The target is a DUF1059 domain-containing protein from Acidobacteriota.

Target sequence: MLCFMRRFTMARVLYCNDLVPGCTFEARGDSDEEILAEFADHVSTAHGMANISDGVMEMVCKAIHEEVRVRSRAAGA

Starting antibody Fv: VH: QVQLQQSGAELVRPGTSVKVSCKASGYSSILQEIEWIKQRPGQGLEWIGVILLASGLTNYNEKFRVKATLTADKSSSTAYMQLSSLTSDDSAVYFCARDGYRYWGQGTLVTVSA VL: DIVMTQAAPSVPVTPGESVSISCRSSKSYLNILGNYLIFWFLQRPGQSPQVLIYRVSTRASGVPDRFSGSGSGTAFTLRISRVEAEDVGVYYCMQSTHFPYTFGSGTRLEIK

Predicted starting complex, target first:
């Protein structure tokens, strides 16, 4: 369980801008499935895309980033 | 109708580069992908990589990362593949495909001859 | 890389008979949605490949129902019932669950 990990679990985020230039939407979650569901809903409602092919879904999944949860922005300013 | 039109056959010398194109017609999704596949004469199929037309985001078969460069022009719905430092091993038909391989281009024959 | 093995390089068949073509993967992978992403393609002489089956068993649009796919884990099969002359060509399996995507070596269907 997580009590044996020596560091925090990083948050995961998908930036729509990496896939659709100019789109500022971000999907965040505790699992890749949650992030992909958020992204699918976003592209359906915001971009009119009803379906994502299996191959494109794998590209989207590969674009999910790990993100440090600690507020590094305040420390770096 | 959805179609993929590839550029014409190329006869090139070893050590040069070639750039082949794949133009998508019909409607394209905001996440339109183009896949690239190599087939040497009388041989099987090898996946080269994939590109998203809008973003230019790519994923390559590591075997081809140095050999092939995938680019895209969203405004013309055209994907490009540049093959560098050509050798006889690069002589093949190169296919593009889209929409989960539902649609294939006609293939571009590249012949590398001394 | 996942190796896709088609053990038979060719399969002879008499028109009207049924045939099965086998494909085995070196690893068993499900995608994030819980599906095996296995394709079957037919390439007729001088033509581009065409998809027959995706997601192991889903027939592509316009493909006759005498083509069917099955399998799970590491073993996958394309079945062609009532083979016709137009079915001759090379059949390839492919996995697209894990980069790089990889094809089997192909199985040539030949009329006896």
């Amino acid at each position: 369980m997580l009590c044996f990990m020596r560091r925090f679990t990083m948050a995961r985020v998908l930036y729509c801008n990496d896939l659709v230039p100019g789109c500022t939407f971000e999907a965040r979650g505790d699992s890749d499935e949650e992030i992909l569901a958020e992204f699918a809903d976003h592209v359906s409602t915001a971009h009119g895309m009803a379906n994502i092919s299996d191959g494109v879904m794998e590209m989207v999944c590969k674009a999910i980033h790990e993100e440090v949860r600690v507020r590094s922005r305040a420390a770096g300013a | 109708q959805v179609q993929l039109q590839q550029s014409g056959a190329e006869l090139v010398r070893p050590g040069t580069s070639v750039k082949v194109s794949c133009k998508a017609s019909g409607y394209s999704s905001i996440l339109q992908e183009i896949e690239w596949i190599k087939q040497r004469p009388g041989q099987g199929l090898e996946w080269i990589g994939v590109i998203l037309l809008a973003s230019g985001l790519t994923n390559y078969n590591e075997k081809f990362r140095v050999k092939a460069t995938l680019t895209a022009d969203k405004s013309s719905s055209t994907a490009y593949m540049q093959l560098s430092s050509l050798t006889s091993d690069d002589s093949a038909v190169y296919f593009c495909a889209r929409d989960g391989y539902r649609y294939w281009g006609q293939g571009t024959l590249v012949t590398v001859s001394a | 890389d996942i190796v896709m093995t088609q053990a038979a390089p060719s399969v002879p068949v008499t028109p009207g008979e049924s045939v099965s073509i086998s494909c085995r993967s070196s690893k068993s992978y499900l995608n994030i949605l819980g599906n095996y992403l296995i394709f079957w393609f037919l390439q007729r002489p001088g033509q581009s490949p065409q998809v027959l089956i995706y997601r192991v068993s889903t027939r592509a649009s316009g493909v006759p129902d005498r083509f069917s796919g099955s399998g799970s884990g590491t073993a996958f099969t394309l079945r062609i019932s009532r083979v016709e002359a137009e079915d001759v060509g090379v059949y390839y399996c492919m996995q697209s669950t894990h980069f790089p995507y990889t094809f089997g070596s192909g199985t040539r269907l030949e009329i006896k």

All structures and binding outcomes here are computed predictions, based on a model's assessment of the interface rather than on measurement.

Round 1 makes heavy S55A + light L37T, numbering each chain sequentially. Heavy Ser55, in CDR-H2, rests against target Leu19 and Pro21, and light Leu37, in CDR-L1, lies against target Asp54. Predicted affinity is far lower, so the starting design remains the parent, the best design so far. The model cannot place the variant reliably. Losing the serine hydroxyl or the leucine's reach could be responsible.

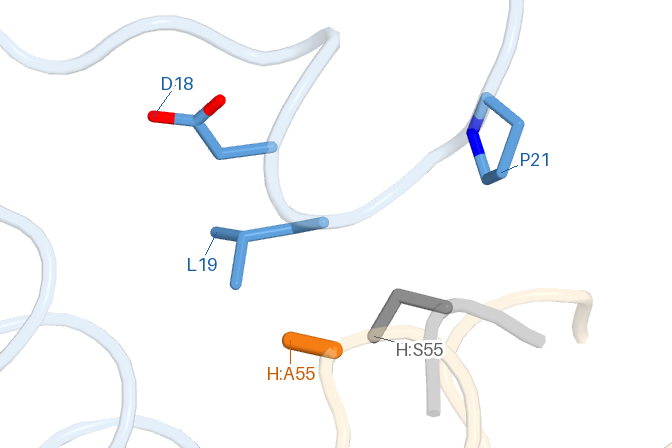
Heavy S55A beside target Asp18, Leu19 and Pro21, with the old side chain gray, the new one orange and target residues blue. Each close-up shows one of several predicted models, with close polar atoms joined by dashes; the discussion ignores those that don't recur across predictions.

Round 2 tries heavy V50P + L52N, at two CDR-H2 residues that both touch target Met59. The pair is predicted to diminish binding greatly and is dropped. No dependable pose emerges. Proline may distort the backbone, and asparagine is probably a poorer partner than leucine for a nonpolar methionine.

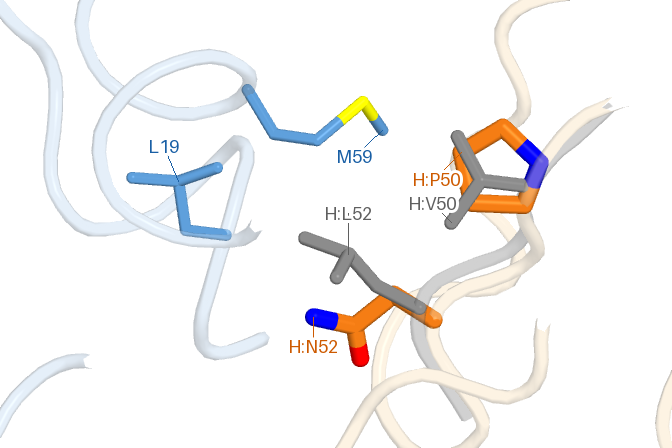
Heavy V50P + L52N laid onto the parent's pose, with target Leu19 and Met59.

Round 3 combines heavy L31G + light R55K. Heavy Leu31, in CDR-H1, sits among target Leu19, Phe39, Met49, Ile52 and Val56, while light Arg55, in CDR-L2, forms a salt bridge with target Asp54. By the model, the variant is less likely to bind, and the parent stays. The new pose is uncertain. Glycine would leave a hydrophobic pocket empty, though lysine, with arginine's charge but a different geometry, may also carry a cost.

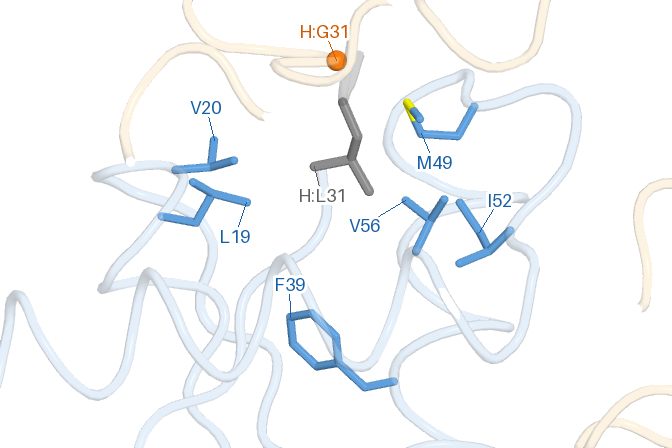
Heavy L31G among target Leu19, Val20, Phe39, Met49, Ile52 and Val56.

Round 4 makes heavy S55L + N59S in CDR-H2. Heavy Ser55 contacts target Leu19 and Pro21, and heavy Asn59 only grazes target Met59 and Lys62. Predicted affinity is about the same, and the parent is kept. In a shifted pose, heavy Leu55 touches target Leu19 and heavy Ser59 meets target Met59. Light Asn31 gains a hydrogen bond to the backbone of target Ile52, but heavy Leu31 loses target Phe39 and Val56, so gains and losses may cancel.

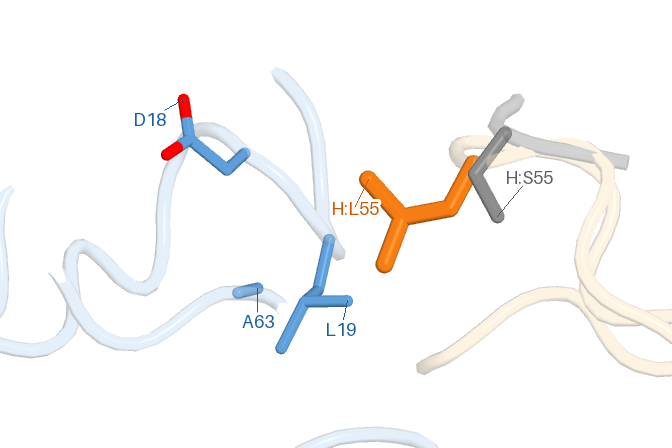
Heavy S55L with target Asp18, Leu19 and Ala63, the parent laid onto the new pose.

Round 5 introduces heavy G100D in CDR-H3, where the glycine has no steady contact with the target. The substitution is predicted to boost binding, and this variant becomes the parent. Heavy Asp100 lies against target Ser53 and Asp54 and hydrogen-bonds to the backbone of target Asp54 and Gly55. These two residues begin a helix, where exposed backbone NH groups suit a carboxylate. That fit apparently outweighs repulsion from the side chain of target Asp54.

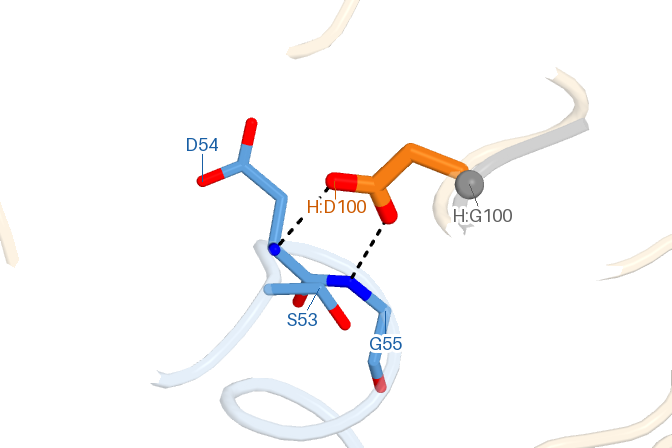
Heavy G100D with target Ser53, Asp54 and Gly55.

Round 6 pairs heavy S55E + light N31S. The heavy serine sits against target Leu19 and Pro21, and the light asparagine, in CDR-L1, brushes target Glu58. The model finds this variant far less likely to bind, and it is set aside. There is no reliable pose to inspect. A charge beside nonpolar target residues is a plausible penalty, but the light-chain substitution could also contribute.

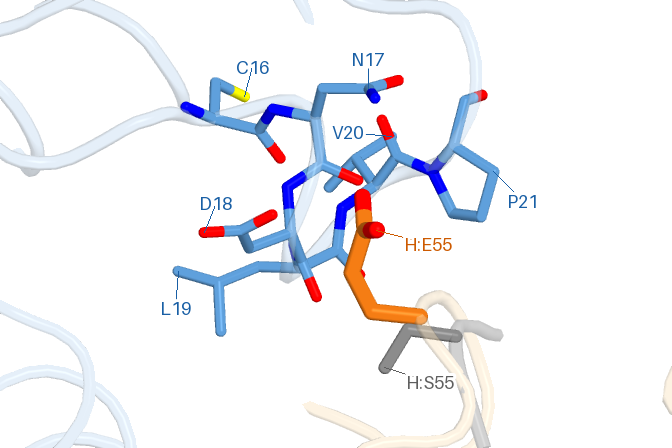
Heavy S55E laid onto the parent's pose, with target residues Cys16 through Pro21.

Round 7 makes heavy L57F + light N35Y. Heavy Leu57, in CDR-H2, touches target Met59, whereas light Asn35, in CDR-L1, has no consistent partner. Predicted affinity is higher, and both substitutions pass into the parent. Heavy Phe57 spans target Leu19, Met59, Lys62 and Ala63, while light Tyr35 makes no steady contact. The phenyl ring's wider coverage of this largely nonpolar surface is a likely reason, although the round does not isolate it.

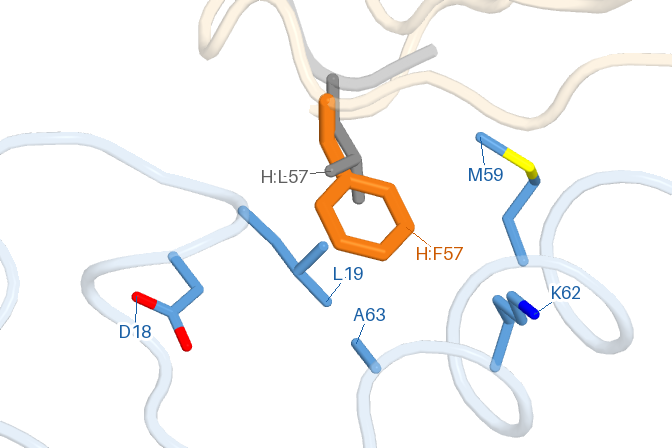
Heavy L57F with target Asp18, Leu19, Met59, Lys62 and Ala63.

Round 8 tests heavy S29D + light H98R. Heavy Ser29, in CDR-H1, contacts target Met49, and light His98, in CDR-L3, has no regular target contact. Predicted affinity is lower, so the parent stands. Heavy Asp29 still touches target Met49, light Arg98 finds no partner, and some packing is gained elsewhere. These contacts do not explain the decline.

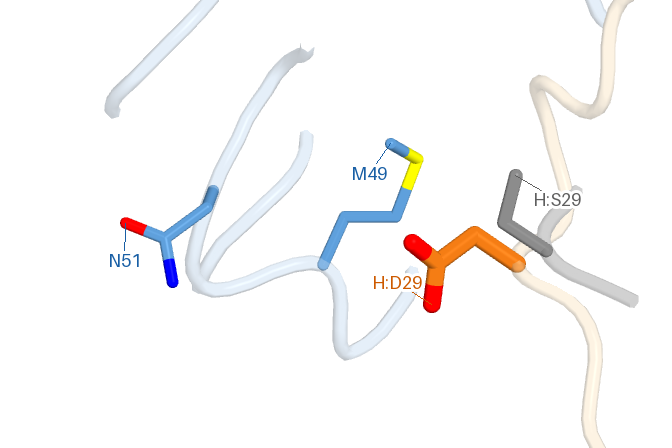
Heavy S29D with target Met49 and Asn51.

Round 9 makes light L30R + H98R, in CDR-L1 and CDR-L3. Neither original residue steadily touches the target. The pair is predicted to diminish binding sharply and is discarded. The model settles on no trustworthy pose. Light Leu30 might support the shape of its loop, but no contact establishes this.

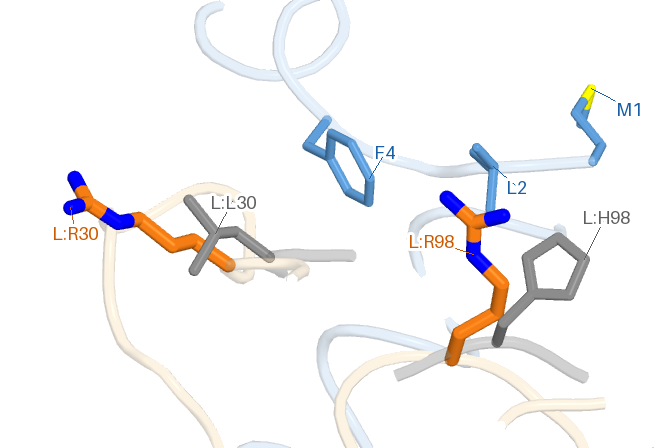
Light L30R + H98R with target Met1, Leu2 and Phe4.

Round 10 makes light L33R + H98R. Light Leu33, in CDR-L1, also lacks a steady target contact. By the model, this variant is more likely to bind, and it becomes the parent. Light Arg33 hydrogen-bonds to the backbone of target Ile52, light Arg98 lies against target Leu2, and light Tyr35 now hydrogen-bonds to target Asp54. At light position 33, arginine offers reach and hydrogen-bond donors that leucine lacks. Since light H98R also appears in two unsuccessful pairs, its companion seems to matter, and its own contribution is unresolved.

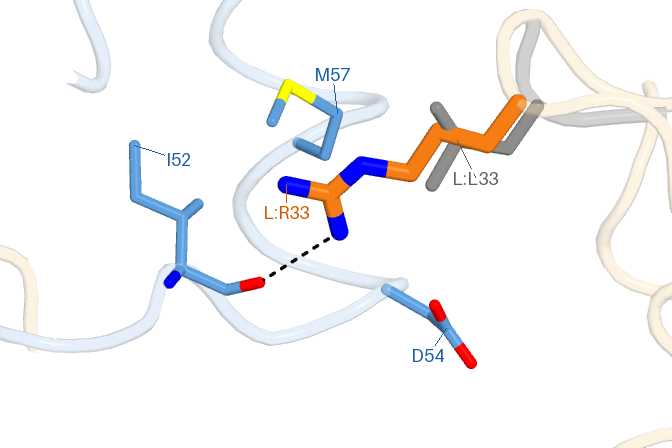
Light L33R with target Ile52, Asp54 and Met57.

Round 11 tries heavy E33Y in CDR-H1, where the glutamate touches target Val56. Predicted affinity is much lower, and the glutamate stays. The tyrosine reaches target Met49 as well as Val56, but the pose shifts. Despite new contacts elsewhere, heavy Ile30 loses target Val20, and heavy Leu31 loses target Phe39 and Val56. The ring may unseat the loop, though the same heavy Leu31 losses are tolerated in round 4 and so are not a full explanation.

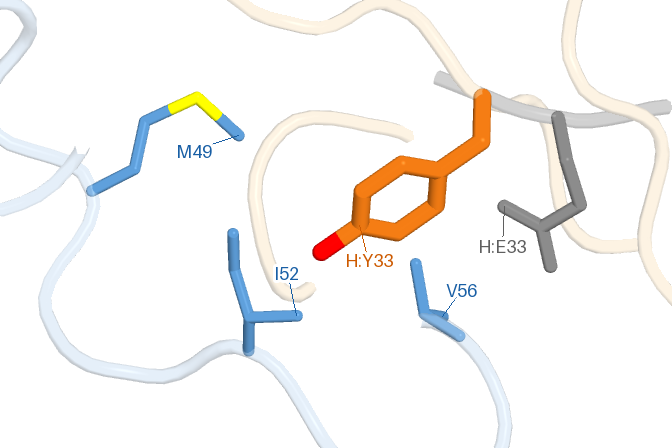
Heavy E33Y with target Met49, Ile52 and Val56.

Round 12 makes light S96A in CDR-L3, at a serine that only skims target Glu58. Predicted binding is essentially unchanged, and the parent is retained. Alanine makes the same marginal contact, while heavy Leu52 loses touch with target Leu19. The hydroxyl appears to contribute little.

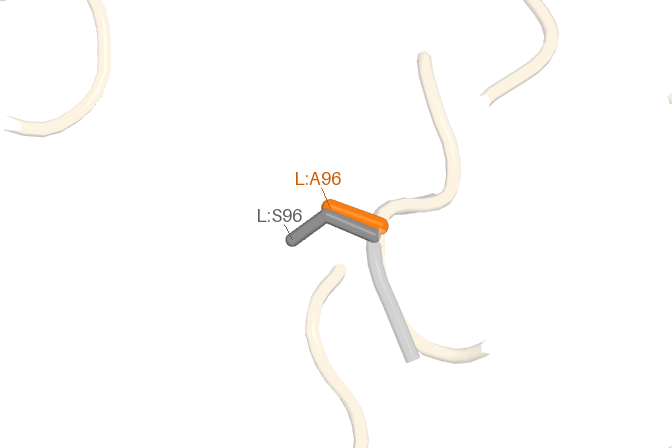
Light S96A, with no target residue near enough to draw.

Round 13 introduces light L37W. In the parent, this CDR-L1 leucine rests against target Asp54 and Glu58. The variant is far less likely to bind, by the model, and is not kept. Tryptophan retains target Asp54 but loses Glu58, and light Ile32 loses target Glu33. The bulky indole probably fits poorly against the helix, although the contact changes are modest for so large an effect.

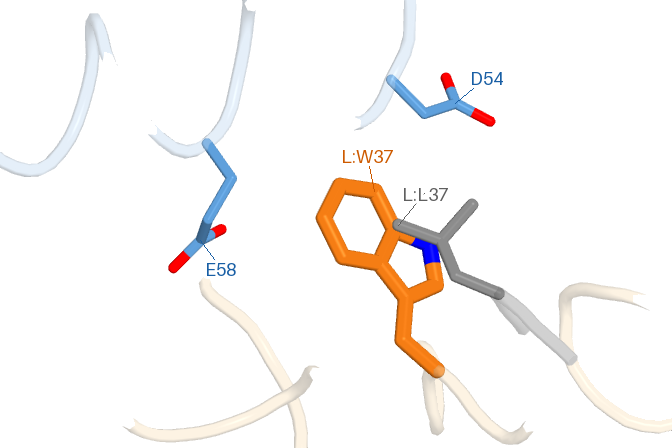
Light L37W with target Asp54 and Glu58.

Round 14 restores two starting residues with heavy F57L + light R98H. The phenylalanine covers target Leu19, Met59, Lys62 and Ala63, and the arginine touches target Leu2. The reversal is predicted to diminish binding, so the parent holds. Heavy Leu57 reaches only target Met59, and heavy Leu52 loses target Leu19, whereas light His98 keeps target Leu2. Together with round 7, this suggests that the ring matters, though neither round changes it alone.

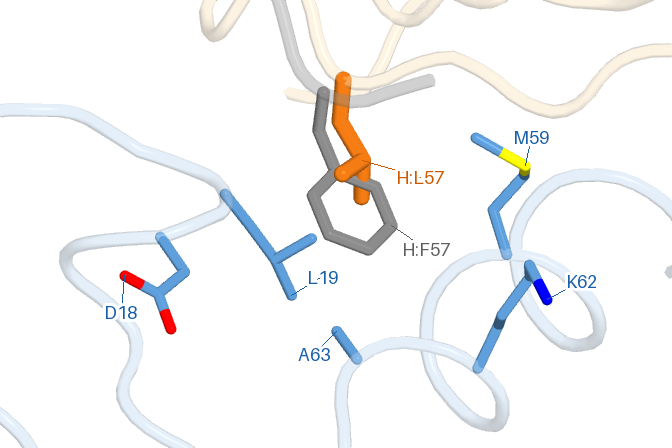
Heavy F57L with target Asp18, Leu19, Met59, Lys62 and Ala63.

Round 15 tests heavy D100N. The aspartate hydrogen-bonds to the backbone of target Asp54 and Gly55 while lying near the negative charge of target Asp54. Predicted affinity is lower, and the aspartate stays. Asparagine makes only glancing contact with target Ser53, Asp54 and Gly55. Although similar in size and free of the charge repulsion, it loses the hydrogen bonds, which suggests that the start of this helix prefers a carboxylate.

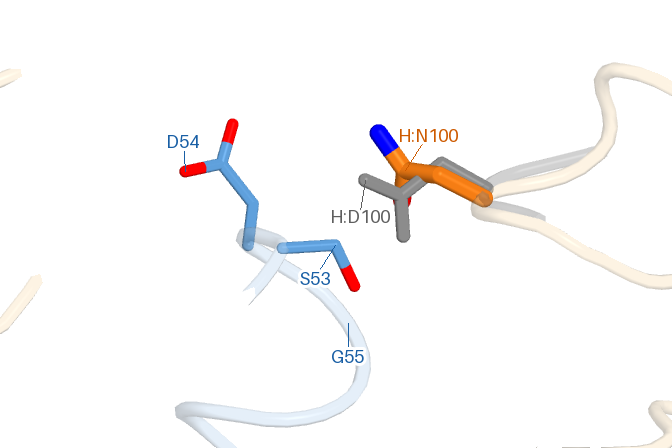
Heavy D100N with target Ser53, Asp54 and Gly55.

Round 16 combines light R33E + R55Y. Light Arg33 hydrogen-bonds to the backbone of target Ile52, and light Arg55 pairs with target Asp54. The model makes binding much less likely, and the parent is unchanged. No reliable pose results. Glutamate cannot donate arginine's hydrogen bond and would add negative charge near target Asp54, while tyrosine cannot form the salt bridge, so either could contribute.

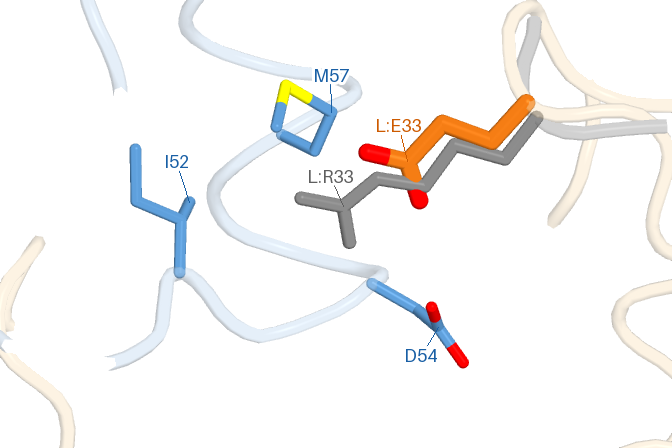
Light R33E laid onto the parent's pose, with target Ile52, Asp54 and Met57.

The best design overall is the one from round 10. It carries heavy L57F + G100D and light L33R + N35Y + H98R, with a confidently modelled interface and far higher predicted affinity than the start.

Final sequence: VH: QVQLQQSGAELVRPGTSVKVSCKASGYSSILQEIEWIKQRPGQGLEWIGVILLASGFTNYNEKFRVKATLTADKSSSTAYMQLSSLTSDDSAVYFCARDDYRYWGQGTLVTVSA VL: DIVMTQAAPSVPVTPGESVSISCRSSKSYLNIRGYYLIFWFLQRPGQSPQVLIYRVSTRASGVPDRFSGSGSGTAFTLRISRVEAEDVGVYYCMQSTRFPYTFGSGTRLEIK

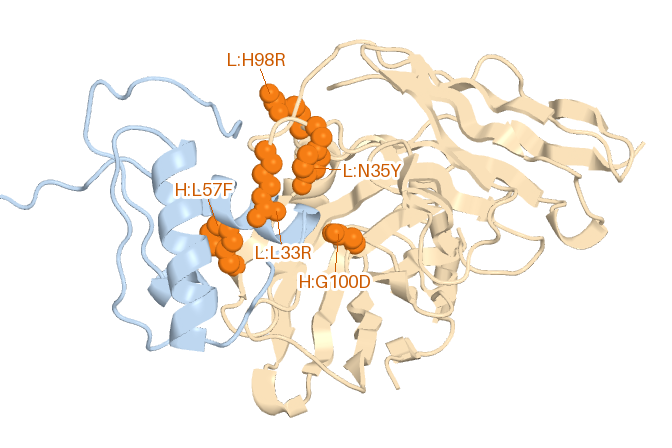
The whole final complex, with the target pale blue, the binder pale orange and side chains that differ from the start as orange spheres.

For this target, the predictions favor a heavy chain that covers nonpolar surface. Heavy Ile30 meets target Val20 and His47, and heavy Leu31 sits among target Leu19, Phe39, Met49 and Val56. Heavy Val50, Leu52 and Phe57 gather around target Met59, with the aromatic ring extending to target Leu19, Lys62 and Ala63.

Around target Ile52 to Gly55, they favor well-placed polar groups. The clearest case is aspartate at heavy 100, which outperforms both glycine and asparagine. The favored design also directs light Arg33 to the backbone of target Ile52, and light Arg55 and Tyr35 to target Asp54, although these positions are only changed in pairs.

The predictions argue against tyrosine in place of heavy Glu33 and tryptophan in place of light Leu37. With less certainty, because the substitutions come in pairs, they also discourage stripping the heavy chain's hydrophobic contacts, placing acidic residues at heavy 29, heavy 55 or light 33, and replacing light Leu30 with arginine.